# Nanobody substitutions against a heavy-metal-associated domain

A helical aspartate sat at the centre of the modelled site, where all three binding loops (CDRs) of the starting nanobody converged. It belonged to an acidic patch on the target, a heavy-metal-associated domain-containing protein from Eubacteriales.

Target sequence: MTKYKIKIDGMGCQKCVDNVERAFAGDGRIKQYEVKVGEAIVECDLTKEELKDLIDDAGYDLETVEEIEKM

Starting nanobody: QVQLVETGGGSVQAGDSLTLSCAASERIDSFRAMGWYRQVPGKEREPVAALYFKAGNTNYADSVEGRFTISRDNAKNTMYLRMSSLKPEDTAVYYCAAADRGGRFREPDYWGQGTQVTVSS

Folding the sequences together gives this model.
């Protein structure tokens, strides 16, 4: 279980936030999340590479990934 | 080899509706994304609409938001663009495009031949 702070390119609006939230909600490896325009905090059982793939599948680009807590 | 074939282009009047189709030679739900670009002569191709298959998300250019709707029929390997309230500035060649799982729709891996849409005032 890792808590990441991520920056996401291509997220310019509330619909974009809704799209990323939908992608997180649909993946059982995502445990908790808070999404804002251009960024998110996410607790998950994903590697950085798996998280990138999830964001790519939502239609956006993962710009940066920072591990802020490992549990 | 993946092939994309657009149909449904034509000439219409401002305010009309038109639906484009894009038939794929492979299952469309195996792509990361499919969608539409358009090009006015002398300008670069620009993205119009995209559908991301795993998340089900759709994205639209600001200039077409609320007027165009992208959809799909997986059984027919076909993607559609329903264009409503067409304006003369929508006149362009429309291209179907797709990205593999390793790619991104910003740099599509596959392109169709294009279909002309002309909107007269």
């Amino acid at each position: 279980m890792t808590k990441y702070k991520i920056k996401i390119d291509g997220m310019g609006c509330q619909k974009c936030v809704d799209n990323v939230e939908r992608a997180f909600a649909g993946d059982g490896r995502i445990k908790q999340y808070e999404v804002k325009v251009g960024e998110a905090i996410v607790e998950c059982d994903l590697t950085k590479e798996e998280l990138k793939d999830l964001i790519d599948d939502a239609g956006y680009d993962l710009e940066t990934v920072e591990e802020i807590e490992k549990m | 080899q993946v092939q994309l074939v657009e149909t449904g282009g034509g000439s219409v009047q401002a305010g009309d509706s038109l639906t484009l189709s894009c038939a794929a030679s492979e299952r469309i739900d195996s792509f990361r994304a499919m969608g539409w670009y358009r090009q006015v002569p002398g300008k670069e191709r620009e993205p119009v609409a995209a559908l991301y298959f795993k998340a089900g998300n759709t994205n639209y250019a600001d200039s077409v938001e609320g007027r165009f709707t992208i959809s799909r029929d997986n059984a027919k390997n076909t993607m559609y663009l329903r264009m409503s309230s067409l304006k003369p500035e929508d006149t362009a060649v429309y291209y179907c495009a797709a990205a593999d799982r390793g790619g991104r729709f910003r740099e599509p891996d596959y392109w169709g031949q294009g279909t002309q849409v002309t909107v007269s005032s």

All structures and binding effects came from computation, not experiment. Residues were numbered sequentially along each chain, not by an antibody scheme. Each mutant was built on and compared with the template, the best design at that point.

## 1. Y52V/N57Q

In the binder's CDR2, Tyr52 lay against target Asp57, Ala58 and Gly59. Binder Asn57 touched target Asn19 and hydrogen-bonded to Arg22 and the Ala58 backbone. With Y52V/N57Q, the modelled complex seemed far more loosely bound. No reliable pose emerged, and the effects of the two substitutions could not be separated.

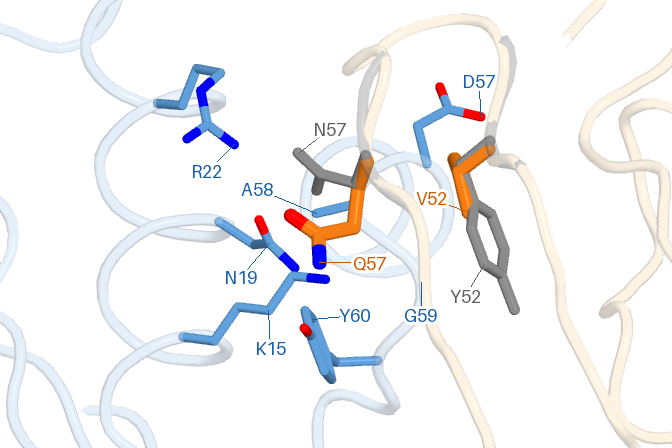
Y52V/N57Q laid onto the template's pose, with old side chains gray, new ones orange, and target residues including Asn19, Arg22 and Asp57 blue. Here and below, any dashes link polar atoms that lie close in one sampled model; the discussion ignores those that don't recur across predictions.

## 2. R32Y

Arg32, in CDR1, formed salt bridges with target Asp53, Asp56 and Asp57. Once R32Y was made, the binder was predicted to grip far more loosely than the template. Its placement was uncertain, but a neutral ring presumably could not replace a positive charge among clustered carboxylates.

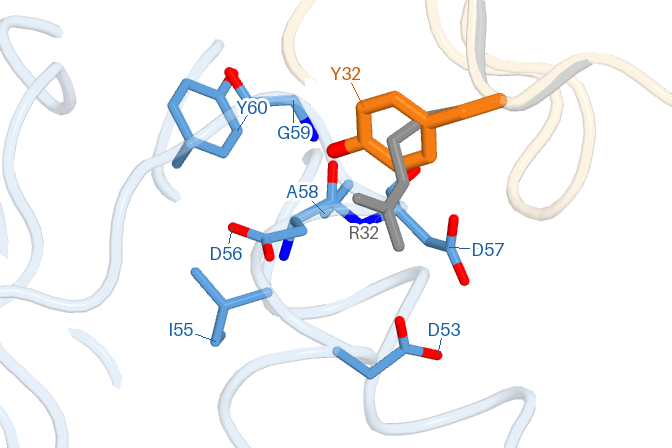
R32Y laid onto the template's pose, near target Asp53, Asp56 and Asp57.

## 3. R32H/R104E

Binder Arg32 engaged the aspartate cluster, while CDR3 Arg104 formed a salt bridge with target Asp61 and lay near the like-charged Lys52. In the model, R32H/R104E seemed unfavorable to binding. The new contacts were unresolved. Trading two positive charges for a mostly neutral histidine and an acid probably suited this acidic surface poorly.

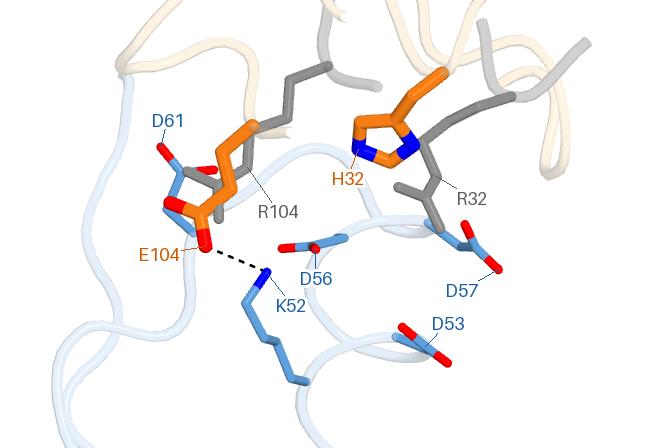
R32H/R104E with target Lys52, Asp53, Asp56, Asp57 and Asp61.

## 4. A33S

Ala33, in CDR1, had no lasting contact with the target. A33S yielded a looser predicted binder. It had no dependable pose, and the contacts did not explain the loss.

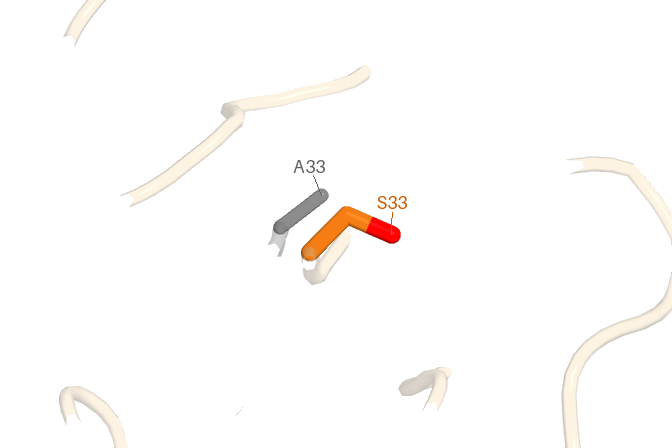
A33S, with no target residue close enough to draw.

## 5. A55T/N57R

In CDR2, Ala55 grazed target Arg22, Ala23, Asp57 and Ala58, while binder Asn57 hydrogen-bonded to target Arg22 and the Ala58 backbone. The computed effect of A55T/N57R was affinity-reducing. The mutant could not be placed with confidence. Repulsion between the new arginine and target Arg22 was one possible cause, though not an isolated one.

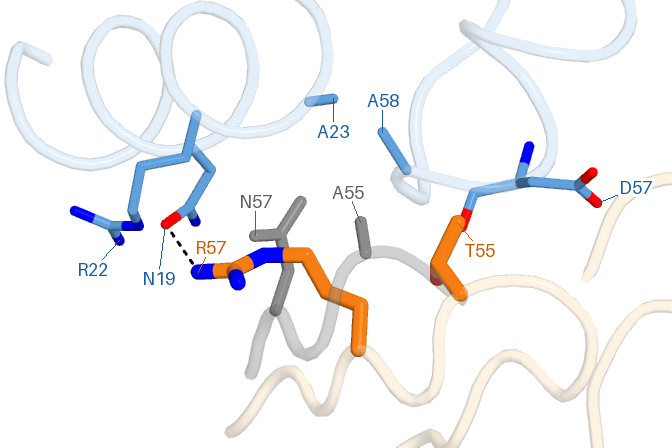
A55T/N57R with target Asn19, Arg22, Ala23, Asp57 and Ala58.

## 6. Y52A/N59D

Binder Tyr52 covered target Asp57 through Gly59, and Asn59, also in CDR2, hydrogen-bonded to target Asn19 and Tyr60. Modelling suggested that, upon Y52A/N59D, the binder lost affinity. No clear binding geometry remained. Removing the ring, adding a negative charge, or both could have been responsible.

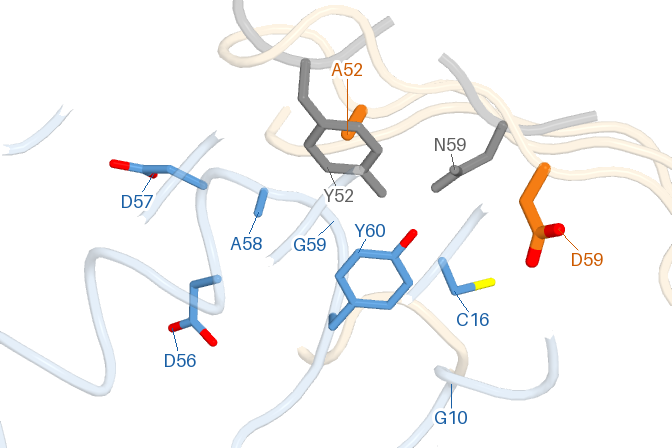
Y52A/N59D with target residues including Asp57, Ala58, Gly59 and Tyr60.

## 7. A55M

Binder Ala55 only brushed the target helices. With A55M, the modelled complex seemed about as tightly bound, and the template was kept. Methionine rested against target Arg22, Ala23 and Ala58, and binder Arg106 settled against target Asp61. However, binder Tyr52 lost its packing with target Asp57, and binder Asn57 lost its Asn19 contact and Arg22 hydrogen bond. Gains and losses may have cancelled.

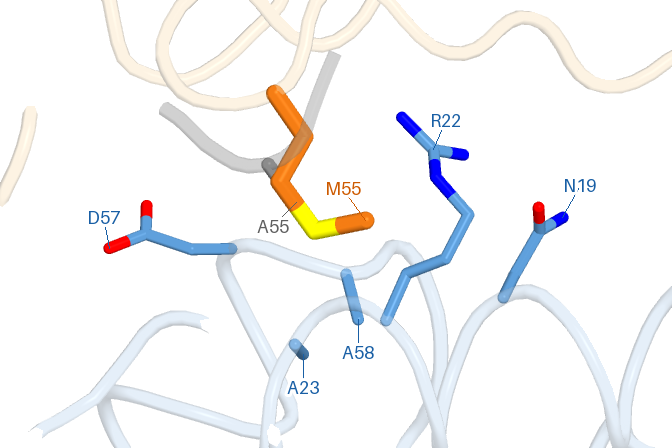
A55M with target Asn19, Arg22, Ala23, Asp57 and Ala58.

## 8. Y52N

The ring of binder Tyr52 lay across target Asp57, Ala58 and Gly59. Once Y52N was made, the predicted grip was far looser than the template's. No trustworthy pose was found. Alanine and glycine leave a shallow surface that a broad ring can cover, which may explain why every mutant with a smaller residue here lost ground.

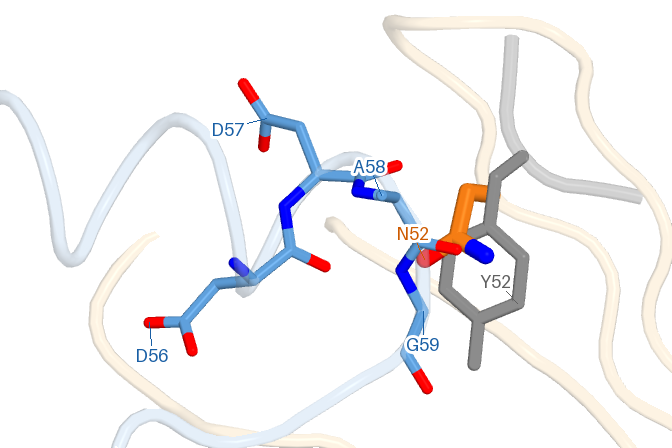
Y52N with target Asp56, Asp57, Ala58 and Gly59.

## 9. R32F

Binder Arg32 paired with target Asp53, Asp56 and Asp57. Placed in the template, R32F seemed highly unfavorable to predicted binding. Its contacts could not be assigned, but the parallel with tyrosine suggested that this position needed charge more than bulk.

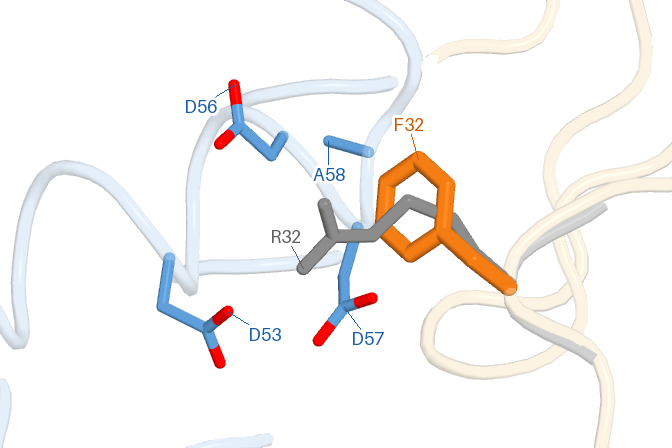
R32F laid onto the template's pose, near target Asp53, Asp56 and Asp57.

## 10. R104Y

Binder Arg104 lay against target Asp61 in a salt bridge, close to Lys52. Applied to this binder, R104Y yielded weaker predicted binding. The pose was uncertain. Tyrosine may have given up the salt bridge while being too rigid to find other partners.

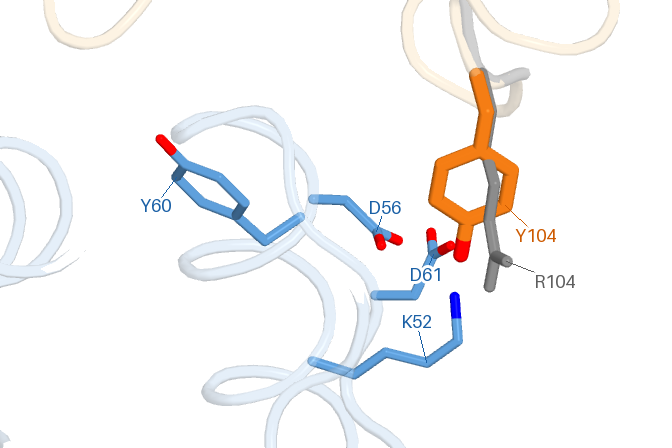
R104Y laid onto the template's pose, near target Lys52, Asp56, Tyr60 and Asp61.

## 11. A55T/N57F

Binder Ala55 made only glancing contacts, while binder Asn57 engaged target Asn19, Arg22 and Ala58. The computed effect of A55T/N57F was roughly affinity-neutral, so the pair was not adopted.

Thr55 touched target Asp57 and hydrogen-bonded to its backbone, and Phe57 spread over target Asn19, Arg22, Ala23 and Ala58. Binder Arg101 gained a salt bridge to target Asp53. Together these apparently offset the asparagine's lost hydrogen bonds. Alongside the same Thr55, phenylalanine fared better than arginine had.

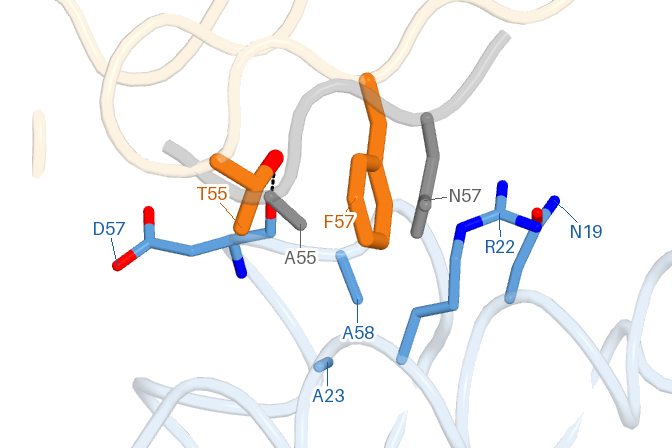
A55T/N57F with target Asn19, Arg22, Ala23, Asp57 and Ala58.

## 12. N57W

Binder Asn57 sat against target Asn19, hydrogen-bonded to Arg22 and the Ala58 backbone. Modelling suggested that N57W cost the binder affinity. There was no reliable pose to inspect. Tryptophan may have been too large, or may have lacked help that phenylalanine received from Thr55.

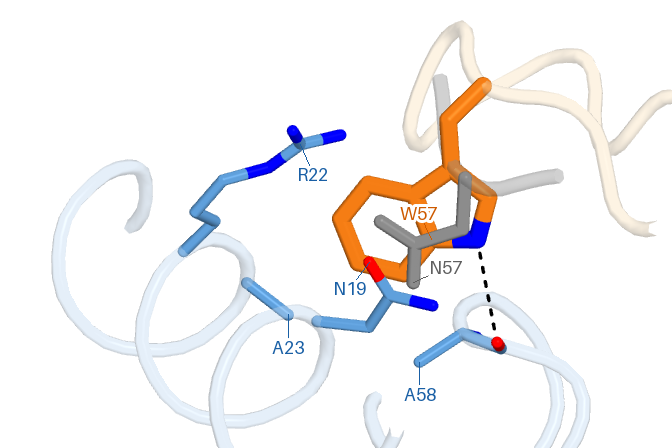
N57W with target Asn19, Arg22, Ala23 and Ala58.

## 13. N59M/R104Q

In the template, still the starting nanobody, Asn59 hydrogen-bonded to target Asn19 and Tyr60, and Arg104 paired with target Asp61 near Lys52. With N59M/R104Q, the modelled complex seemed more tightly bound, and this mutant became the template.

Met59 lay against target Gly59 and Tyr60, Gln104 hydrogen-bonded to the target Asp56 backbone, and binder Arg101 gained a salt bridge to target Asp53. Nonpolar packing and relief of repulsion from Lys52 were both plausible contributors, but this mutant alone could not distinguish them.

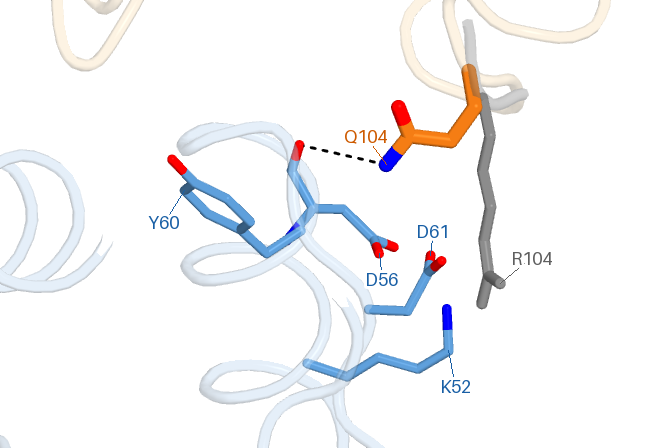
R104Q with target Lys52, Asp56, Tyr60 and Asp61.

## 14. D100G

Asp100, in CDR3, made no persistent target contact. Once D100G was made, the binder was predicted to grip more tightly, and the substitution was carried forward. Glycine had no steady contact either, although binder Arg32 gained packing against target Asp57. The benefit was probably indirect, through less negative charge near an acidic target or more freedom in the loop backbone.

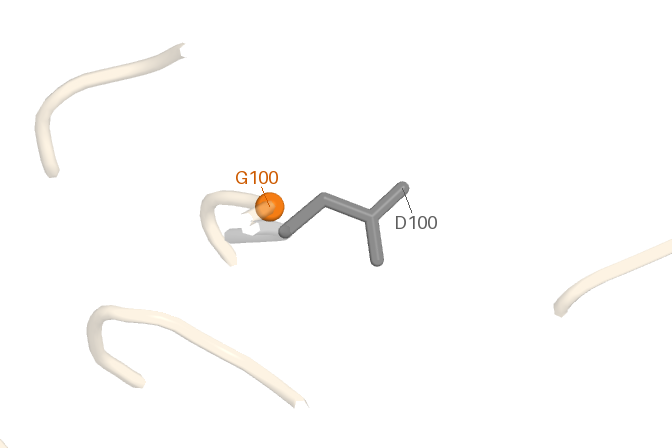
D100G, with no target residue near enough to show.

## 15. Q104R

In this template, binder Gln104 hydrogen-bonded to the target Asp56 side chain and the backbones of Asp56 and Tyr60. The reversion Q104R seemed unfavorable to predicted binding, so glutamine stayed.

Arginine recovered its salt bridge to target Asp61, but binder Arg101 lost its bridge to target Asp53, and binder Asn57 lost a hydrogen bond to the target Asn19 backbone. This isolated a benefit of Gln104 in this background. A flexible, neutral amide probably fitted the local backbone groups without repelling target Lys52.

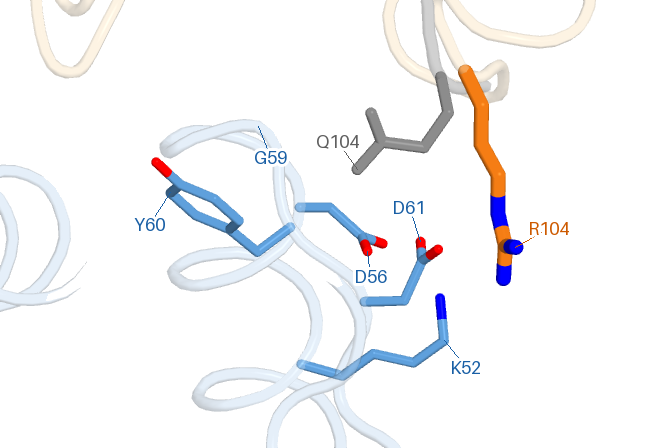
Q104R with target Lys52, Asp56, Gly59, Tyr60 and Asp61.

## 16. A55Y

Binder Ala55 now rested against target Ala23. A55Y yielded a tighter predicted binder and was kept. The ring contacted target Ala23, Leu54 and Asp57, and its hydroxyl hydrogen-bonded to Asp27. Broad packing with a polar anchor may explain why tyrosine helped where methionine had not. The gain came despite the loss of binder Arg101's salt bridge to target Asp53.

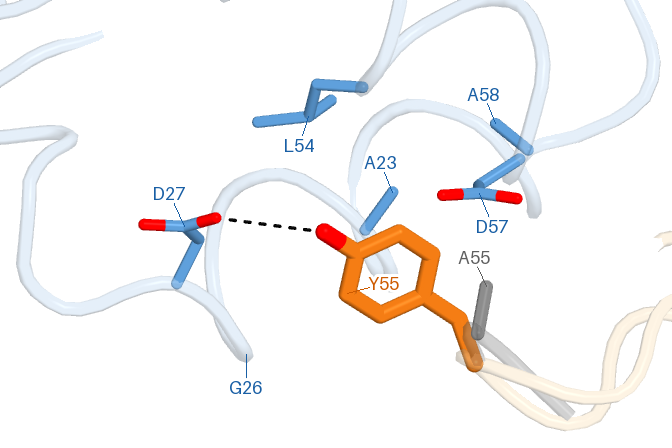
A55Y with target residues including Ala23, Asp27, Leu54 and Asp57.

## The resulting design

The best design overall carried A55Y/N59M/D100G/R104Q. It was predicted to bind far better than the starting nanobody, with moderate confidence in the modelled interface.

Final sequence: QVQLVETGGGSVQAGDSLTLSCAASERIDSFRAMGWYRQVPGKEREPVAALYFKYGNTMYADSVEGRFTISRDNAKNTMYLRMSSLKPEDTAVYYCAAAGRGGQFREPDYWGQGTQVTVSS

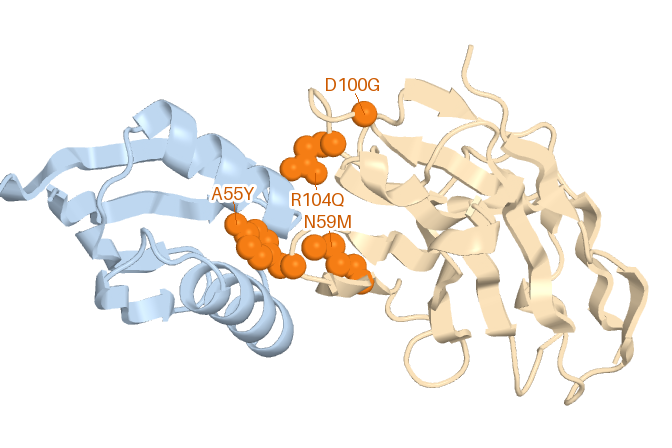
The final complex, with the target pale blue, the binder pale orange, and side chains that differ from the start as orange spheres.

## What the target wanted

The predictions favored a binder anchored by Arg32, facing target Asp53, Asp56 and Asp57, and by the Tyr52 ring, covering target Asp57 through Gly59. Single substitutions at either position caused large predicted losses. Binder Arg101 and Arg106 added salt bridges to target Asp57 and Asp61, respectively, but were never varied.

Around that core, the models favored tyrosine at binder position 55 for packing and hydrogen bonding, a neutral amide at 104, and glycine over aspartate at 100. Nonpolar Met59 fitted against target Gly59 and Tyr60, though its own contribution was never isolated. Binder position 57 suited a small hydrogen-bonding asparagine, with phenylalanine tolerated alongside Thr55.

The predictions argued against neutral rings at binder position 32, smaller side chains at 52, serine at 33, tryptophan and probably arginine at 57, and tyrosine at 104. Both mutants that added an acid also fared worse, though each carried a second substitution. Positive charge was favored at the aspartate cluster, but beside target Lys52, neutral glutamine did better than a salt-bridging arginine.